# Swapping side chains on a minibinder against a bacterial glyoxalase

The target was a bacterial glyoxalase.

Target sequence: MSRVFGTPRQIAYIVKDIELAMNHWIEKLDVGPFFYRERAEVVEMRYYGIPVDTFPNLSFGIANSGEMQIELIQQHDDVPTVYNAFLEHSPGGVQHTAYWTTEFDEKCRHLTDRGYVNAMDGRMGTKGRYAYFEHPQDPGNFIEISEQTGGKAEYFASVAEAARTWDGSDPIRVAGGSR

Starting minibinder sequence: MSEEKRKRRKARMKVYRLARELYMAGELSPSEFWSKVPEEVKNVLSEEELEEMFRKMYKYFEEQRGR

Modelled complex:
């Protein structure tokens, strides 16, 4: 684990068909249940420091594989984002790893002090912030810092608990509203 | 209308990509950027819009590099 950031808590994949991807993880890898949000409530987003003119239409699916959260992301439009930038050079796959923190500004500053660039940041609903970082010495490898406030930590814990008790039933669950 | 929005978004993505690629290579400058803007981007985005996008991105990258 990192002495500054701790253990990575999430691996995120960009996918072209999120329902097929969730079913693949459920059926072939026995990972679940997935908590599915068909349309994320994007309320803030900047791409290279520039506020987006239109919020992207994003679907999310998350499930725990032990202590690691698997995140599947599908973007349904062509709004410029790190997700669409990834798809220009890959058919899909791992886009980032994430560290979770309650010291968001401090952790983000630590990365920028060391030459990382904040490529994209924002917020979903009332939950804490996120930011994606990339370094010129390791291009294409993204690190996310995820602020664990606004109910996000509790939600992520409930996803992990569902995985611990899962018997294979009800494998895709619709995530409730903004929370 | 929808097709025109897609063309503009695609062109804007290419601008973001070019500036990012030059920055990651340590080559981002106004002269390098303008020499490498694809013609298809110039055919879709006005010179005014391109200048504004580059100005914002260049300032942002300069602020990142100053740390």
């Amino acid at each position: 684990m990192s002495r500054v950031f701790g253990t990575p808590r999430q691996i995120a994949y960009i996918v072209k068909d999120i329902e097929l991807a969730m079913n693949h993880w459920i059926e072939k890898l026995d990972v679940g249940p997935f908590f599915y949000r068909e349309r994320a409530e994007v309320v803030e987003m900047r791409y290279y420091g520039i506020p987006v003119d239109t919020f992207p239409n994003l679907s999310f699916g998350i499930a725990n594989s032990g202590e690691m959260q698997i995140e599947l992301i599908q973007q349904h439009d062509d709004v410029p984002t790190v997700y669409n930038a990834f798809l220009e050079h890959s058919p899909g796959g791992v886009q980032h790893t994430a560290y979770w923190t309650t010291e968001f500004d401090e952790k983000c500053r630590h990365l920028t002090d060391r030459g990382y660039v904040n490529a994209m940041d924002g917020r979903m609903g009332t939950k804490g912030r996120y930011a994606y970082f990339e370094h010129p010495q390791d291009p294409g490898n993204f690190i996310e810092i995820s602020e664990q406030t606004g109910g996000k930590a509790e939600y992520f814990a409930s996803v992990a608990e569902a995985a611990r008790t899962w018997d294979g039933s009800d494998p895709i669950r619709v995530a409730g509203g903004s929370r | 209308m929808s097709e025109e929005k897609r063309k503009r978004r695609k062109a804007r993505m290419k601008v973001y990509r070019l500036a990012r690629e030059l920055y990651m290579a340590g080559e981002l400058s106004p002269s390098e950027f303008w020499s490498k803007v694809p013609e298809e981007v110039k055919n879709v985005l006005s010179e005014e819009e391109l200048e504004e996008m580059f100005r914002k991105m260049y300032k942002y990258f300069e602020e990142q590099r100053g740390r």

Every structure and every effect on binding described here was predicted by computation, not measured.

## Trial 1

Swapping the binder's Arg9 to Met and Arg20 to Ala, both in helix 1, lowered predicted affinity, so the starting design remained the baseline. Arg9 had formed a salt bridge with the target's Asp78, and Arg20 another with its Glu134. Met9 lay against target loop residues Asp78, Val79 and Pro80, and Ala20 still touched the target's Tyr48, but neither could pair with an acid. The binder's Arg12 found a salt bridge to the target's Asp53, which apparently did not compensate.

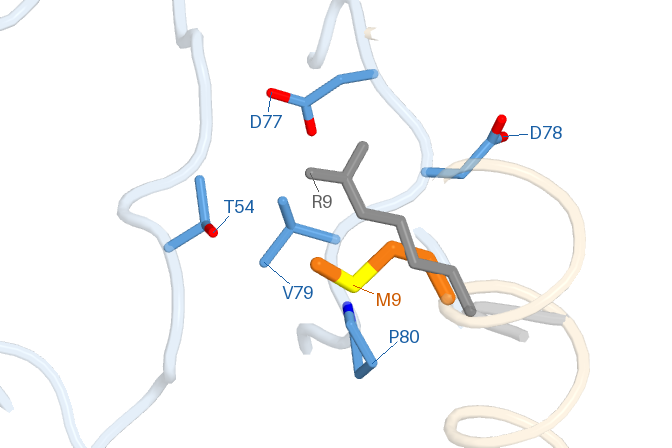
Arg9 to Met near target residues Asp78, Val79 and Pro80, with the old side chain gray, the new one orange and the target's residues blue. Only one of the repeated predictions is pictured each time, with dashes for its possible hydrogen bonds; the discussion ignores those that don't recur across predictions.

## Trial 2

Tyr16 to Lys with Tyr23 to His gave a far poorer predicted binder and was dropped. The variant could not be placed reliably on the target. In the baseline, Tyr16 had rested against the target's Tyr47, Tyr48, Ile50 and Pro80, and Tyr23 against its Val117 and Pro136. Both surfaces are largely nonpolar, so a charged lysine and a smaller, more polar ring may each have suited them badly.

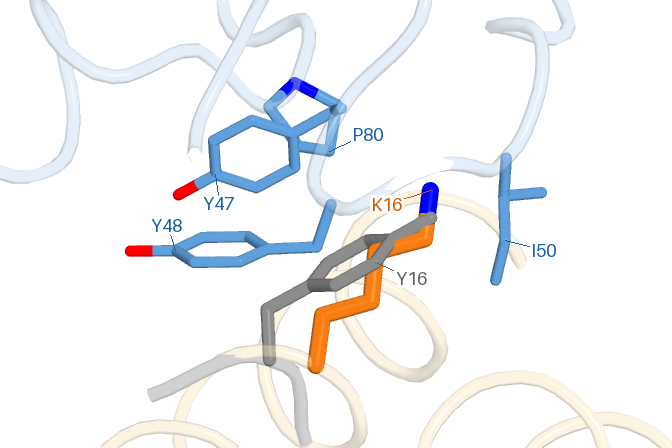
Tyr16 to Lys beside the target's Tyr47, Tyr48, Ile50 and Pro80.

## Trial 3

Together, Tyr16 to Phe, Met24 to Arg, Phe54 to Tyr and Gly66 to Arg were computed to be strongly unfavorable, leaving the baseline unchanged. Phe16 kept the tyrosine's partners, and binder positions 54 and 66 made no lasting contact before or after. Met24 had lain against the target's Glu134 and Pro136, whereas Arg24 met Pro136 and Pro139. A charge beside these prolines was a plausible cause, though the trial did not isolate it.

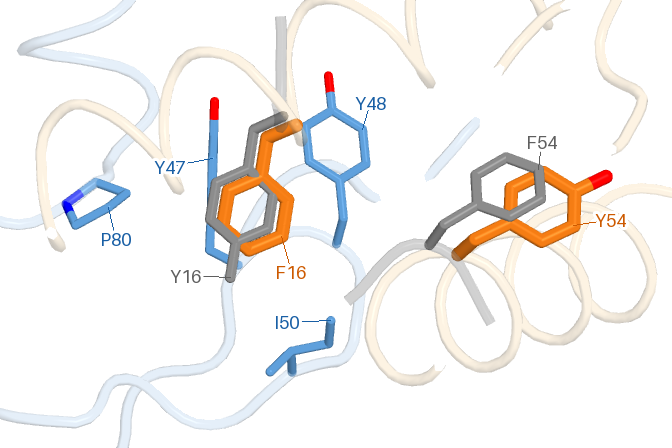
Tyr16 to Phe and Phe54 to Tyr, shown with the target's Tyr47, Tyr48, Ile50 and Pro80.

## Trial 4

Predicted affinity fell steeply with Met24 to Arg and Phe61 to Tyr, and neither was kept. No dependable binding arrangement emerged. Phe61, in helix 4, had contacted the target's Tyr48 and Val117, where an added hydroxyl might have been hard to accommodate. Arginine at binder position 24 had now featured in two large losses, which strengthened the suspicion against it.

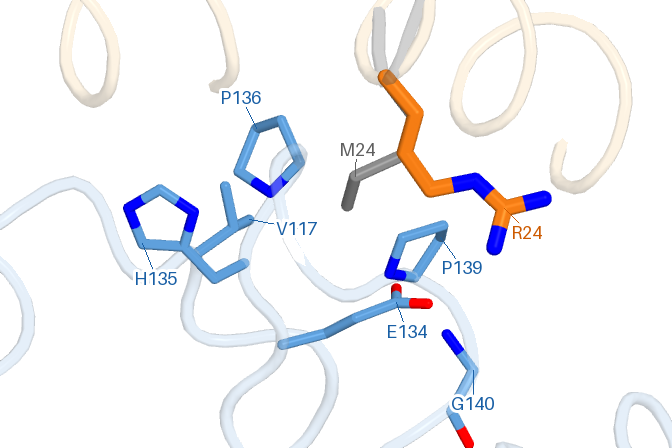
Met24 to Arg, laid onto the earlier design's pose, near the target's Glu134, His135, Pro136 and Pro139.

## Trial 5

Arg9 to Lys, Arg20 to Met, Glu21 to Ala and Arg67 to Lys were predicted to diminish binding greatly and were discarded. The variant's position on the target was uncertain. Glu21 and Arg67 had only grazed the target, and Lys9 retained a positive charge. Met20, however, could not reproduce the salt bridge to the target's Glu134, making it a reasonable suspect.

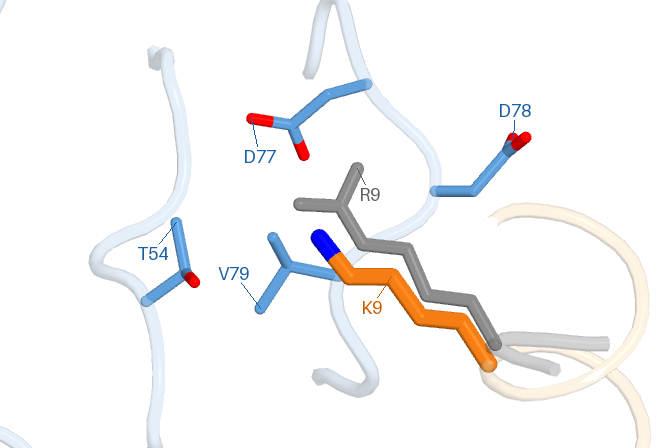
Arg9 to Lys near the target's Thr54, Asp77, Asp78 and Val79.

## Trial 6

With Arg9 to Ile and Lys56 to Phe, predicted affinity was much lower, and the baseline stood. Ile9 touched the target's Asp78 and Pro80 without a salt bridge, although the binder's Lys10 supplied one to Asp78. In helix 4, Lys56 had leaned on the target's Ile50, and Phe56 reached Gly49 as well. These contacts did not explain so large a loss.

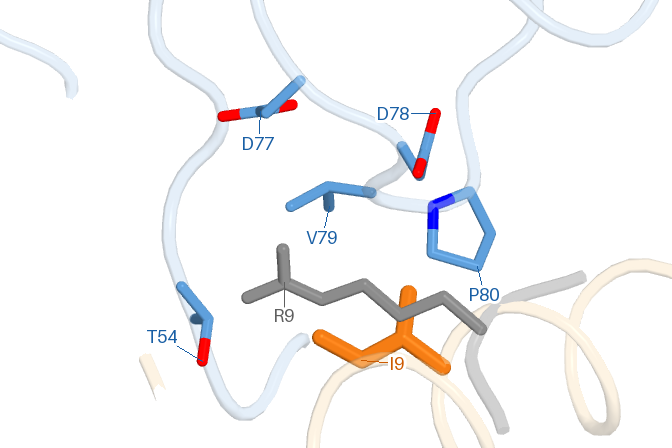
Arg9 to Ile beside the target's Asp78, Val79 and Pro80.

## Trial 7

Four swaps in helix 4, Lys56 to Glu, Met57 to Leu, Tyr60 to Met and Phe61 to Met, produced a much poorer predicted binder and were rejected. Glu56 still touched the target's Ile50, and Leu57 added that residue to its contact with the target's Tyr48. Tyr60 had covered target residues Tyr48, Gly49 and Asn118 and hydrogen-bonded to the Asn118 backbone. Met60 kept only Tyr48, as did Met61, which lost the target's Val117. Flexible methionines seemed to cover this surface less well than the rings had.

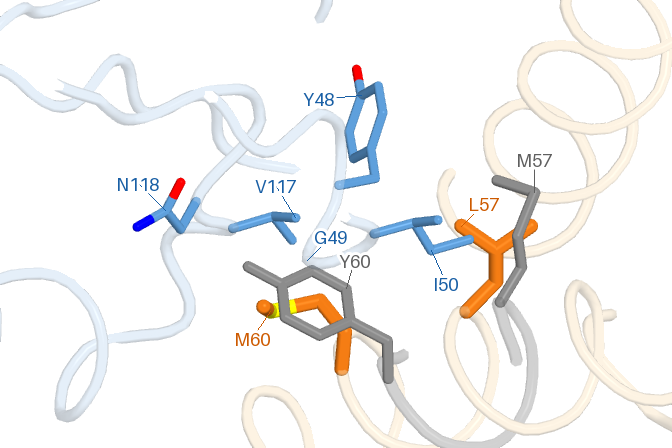
Tyr60 to Met and Met57 to Leu near the target's Tyr48, Gly49, Ile50, Val117 and Asn118.

## Trial 8

The pairing of Arg20 to His and Arg67 to Ile was computed to be highly unfavorable and went no further. The complex could not be modelled with confidence. Since Arg67 had only brushed the target's Asp113, position 20 was the likelier cause. Histidine is shorter than arginine and mostly neutral, so it would be a weak partner for the target's Glu134.

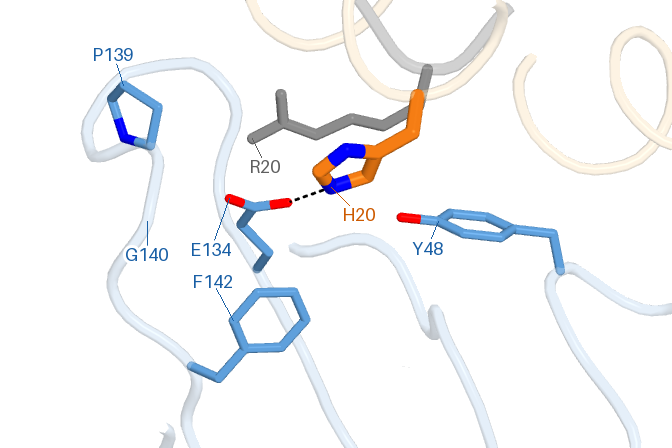
Arg20 to His near the target's Tyr48, Glu134 and Pro139.

## Trial 9

Met24 to Ser and Tyr60 to Ala sharply lowered predicted affinity, so the baseline was retained. The variant had no well-defined place on the target. Both swaps removed bulk: serine offered little surface to the target's Pro136, and alanine lacked the ring that had spanned its Tyr48, Gly49 and Asn118. Either could have weakened the interface.

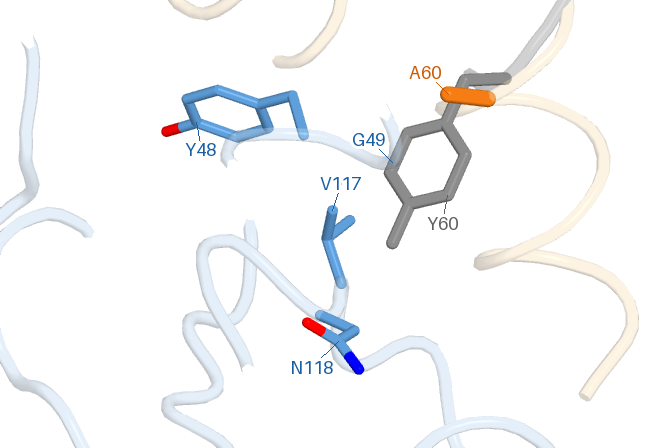
Tyr60 to Ala, laid onto the earlier design's pose, near the target's Tyr48, Gly49, Val117 and Asn118.

## Trial 10

Arg17 to Phe and Arg67 to Asn left predicted affinity about the same and were not adopted. Arg17's salt bridge to the target's Glu88 gave way to contact between Phe17 and the target's His89, while Asn67 hydrogen-bonded to the backbone of the target's Thr112. The binder's Arg6 also replaced Arg9 in pairing with the target's Asp78. The Glu88 bridge thus appeared dispensable, though new contacts may have offset its loss.

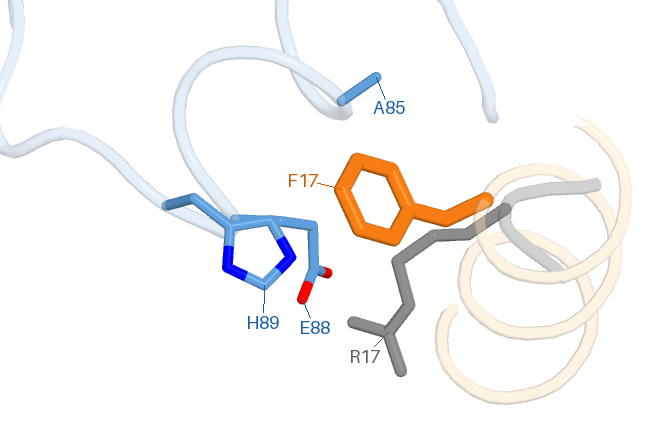
Arg17 to Phe beside the target's Ala85, Glu88 and His89.

## Trial 11

The variant with Tyr16 to Val and Met24 to Glu was a far poorer predicted binder and was set aside. Its docking was too uncertain to read contacts from. Valine is hydrophobic but probably too small to span the target's Tyr47, Tyr48, Ile50 and Pro80. Glu24 would have brought a negative charge close to the target's Glu134.

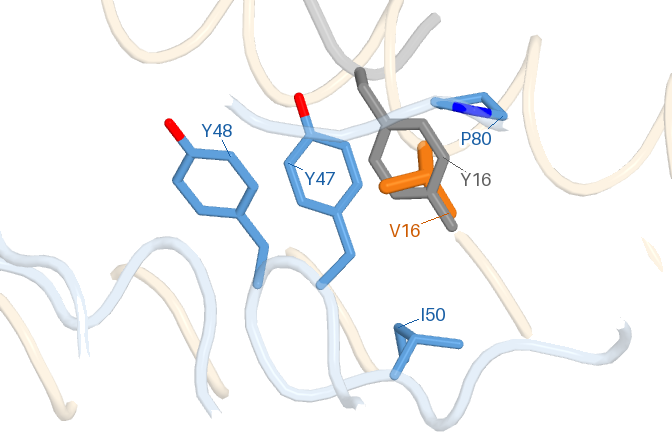
Tyr16 to Val near the target's Tyr47, Tyr48, Ile50 and Pro80.

## Trial 12

Combining Arg12 to Tyr, Arg20 to Glu, Glu21 to Met and Tyr23 to Leu was predicted to diminish binding severely, and the baseline held. No trustworthy complex resulted. Arg12 and Glu21 had been marginal contacts. Glu20 would be expected to repel the target's Glu134, which arginine had attracted, and Leu23 removed the ring from the target's Val117 and Pro136. Their shares of the loss could not be separated.

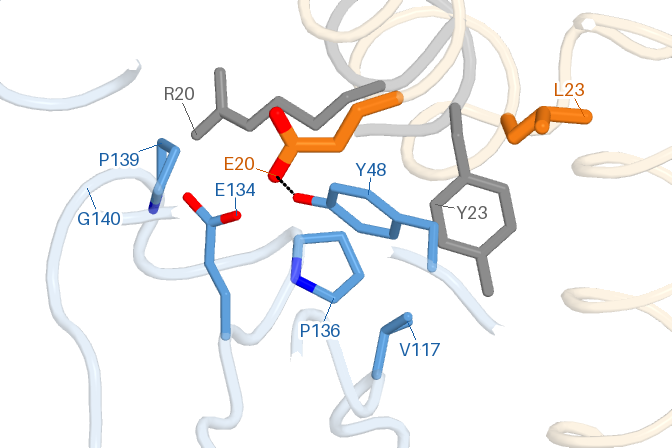
Arg20 to Glu and Tyr23 to Leu near the target's Tyr48, Val117, Glu134 and Pro136.

## Trial 13

Arg9 to Asn with Arg12 to Lys raised predicted affinity greatly, and this variant became the baseline. Asn9 gave up the salt bridge to the target's Asp78 but sat against Asp78, Val79 and Pro80. Where Arg12 had just skimmed the target's Pro80, Lys12 formed a salt bridge with its Asp53.

A compact polar residue may have suited the acidic loop, with lysine securing the helix nearby. However, similar contacts had appeared in trial 1, where Arg20 was also replaced, so neither swap could be credited alone.

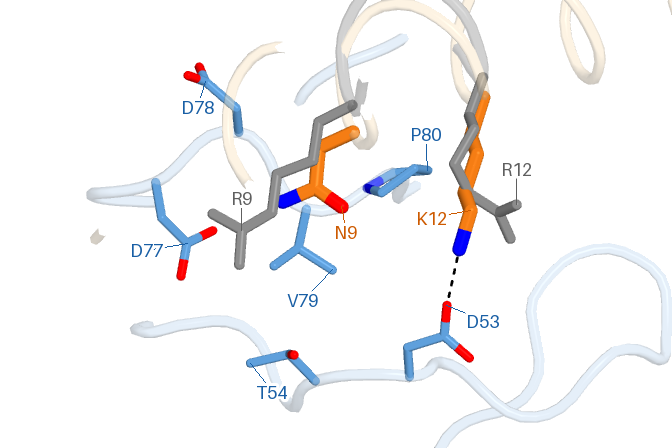
Arg9 to Asn and Arg12 to Lys with the target's Asp53, Asp78, Val79 and Pro80.

## Trial 14

On the new baseline, Tyr16 to Ile, Arg20 to Asn, Met24 to Arg and Lys56 to Asn were computed to be very unfavorable and were not carried forward. The variant's placement was unreliable. The set removed the ring at binder position 16 and the partner for the target's Glu134, put a charge near its Pro136, and shortened the side chain against its Ile50. Changes at each position had accompanied earlier losses.

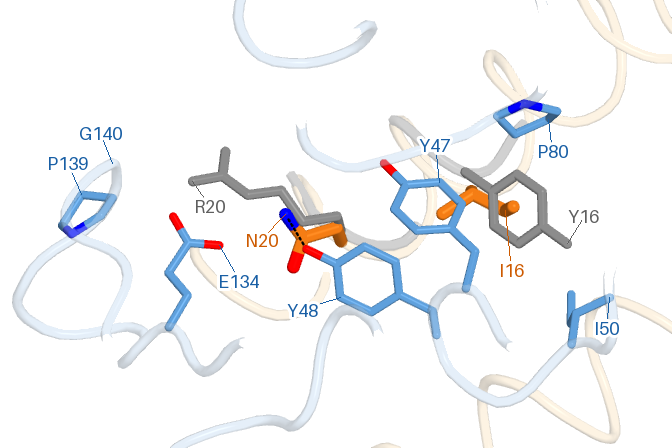
Tyr16 to Ile and Arg20 to Asn near the target's Tyr47, Tyr48, Ile50, Pro80 and Glu134.

## Trial 15

Met1 to Glu, Tyr16 to Phe, Arg17 to Met and Met24 to Phe were predicted to boost binding, and all four entered the baseline. Phe24 extended methionine's contact with the target's Glu134 and Pro136 to His135 and Pro139. Aromatic rings pack well against prolines, so this was a plausible source of the gain.

Phe16 preserved the tyrosine's contacts, suggesting that the hydroxyl was unnecessary. Met17 lost the salt bridge to the target's Glu88 and made no steady contact. Unlike Met1, Glu1 engaged the target, hydrogen-bonding to the Asp78 backbone, but it lay near the like charges of Asp77 and Asp78, leaving its net contribution unclear.

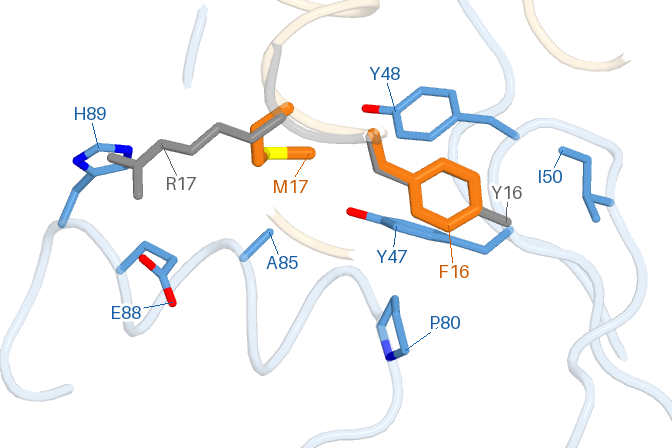
Tyr16 to Phe and Arg17 to Met with the target's Tyr47, Tyr48, Ile50, Pro80 and Glu88.

## Trial 16

Predicted affinity was essentially unchanged by Ser2 to Thr and Lys10 to Arg, so neither was kept. Binder position 2 had no steady contact either way. Lys10 had touched the target's Asp78, and Arg10 added a salt bridge to it. With the binder's Arg6 already paired to that acid, another partner may have had little to offer.

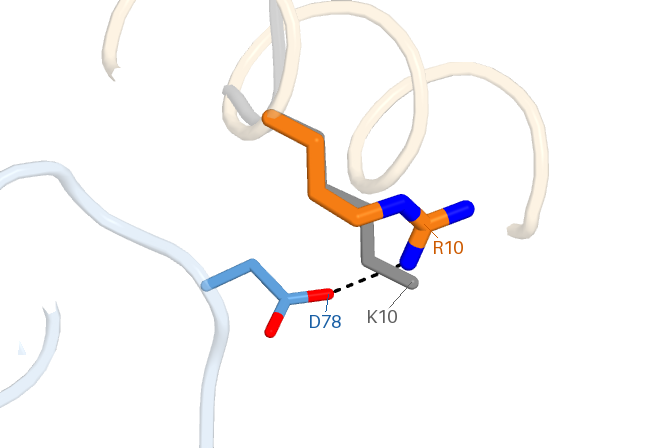
Lys10 to Arg beside the target's Asp78.

## The final design and what this target favors

The best design came from trial 15 and carried Met1 to Glu, Arg9 to Asn, Arg12 to Lys, Tyr16 to Phe, Arg17 to Met and Met24 to Phe. It was a far better predicted binder than the start, with a confidently modelled interface.

Final sequence: ESEEKRKRNKAKMKVFMLARELYFAGELSPSEFWSKVPEEVKNVLSEEELEEMFRKMYKYFEEQRGR

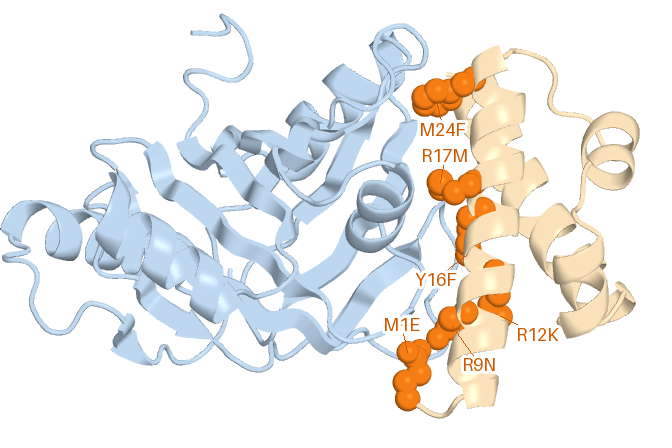
The whole final complex, with the target pale blue, the binder pale orange and the side chains that differ from the start as orange spheres.

Because swaps always came in groups, these preferences are inferences. Along helix 1, the predictions favor an aromatic ring at position 16 against the target's Tyr47, Tyr48, Ile50 and Pro80, arginine at 20 for its Glu134, tyrosine at 23 against its Val117, and phenylalanine at 24 over its Pro136 and Pro139. Nearer the binder's N terminus, they favor Asn9 on the target's Asp78 loop together with Lys12 for its Asp53. In helix 4, they favor keeping Lys56 against the target's Ile50, and Tyr60 and Phe61 around its Tyr48, with Tyr60 bonding to the target's Asn118 backbone.

The predictions argue against replacing Arg20, removing the rings at binder positions 16, 23, 60 or 61, and putting a charged or small polar residue at 24. They also suggest that salt bridges are not equally useful: every variant without Arg20 had lower predicted affinity, whereas the bridge to the target's Glu88 could be given up, and an extra one to its Asp78 brought no clear gain.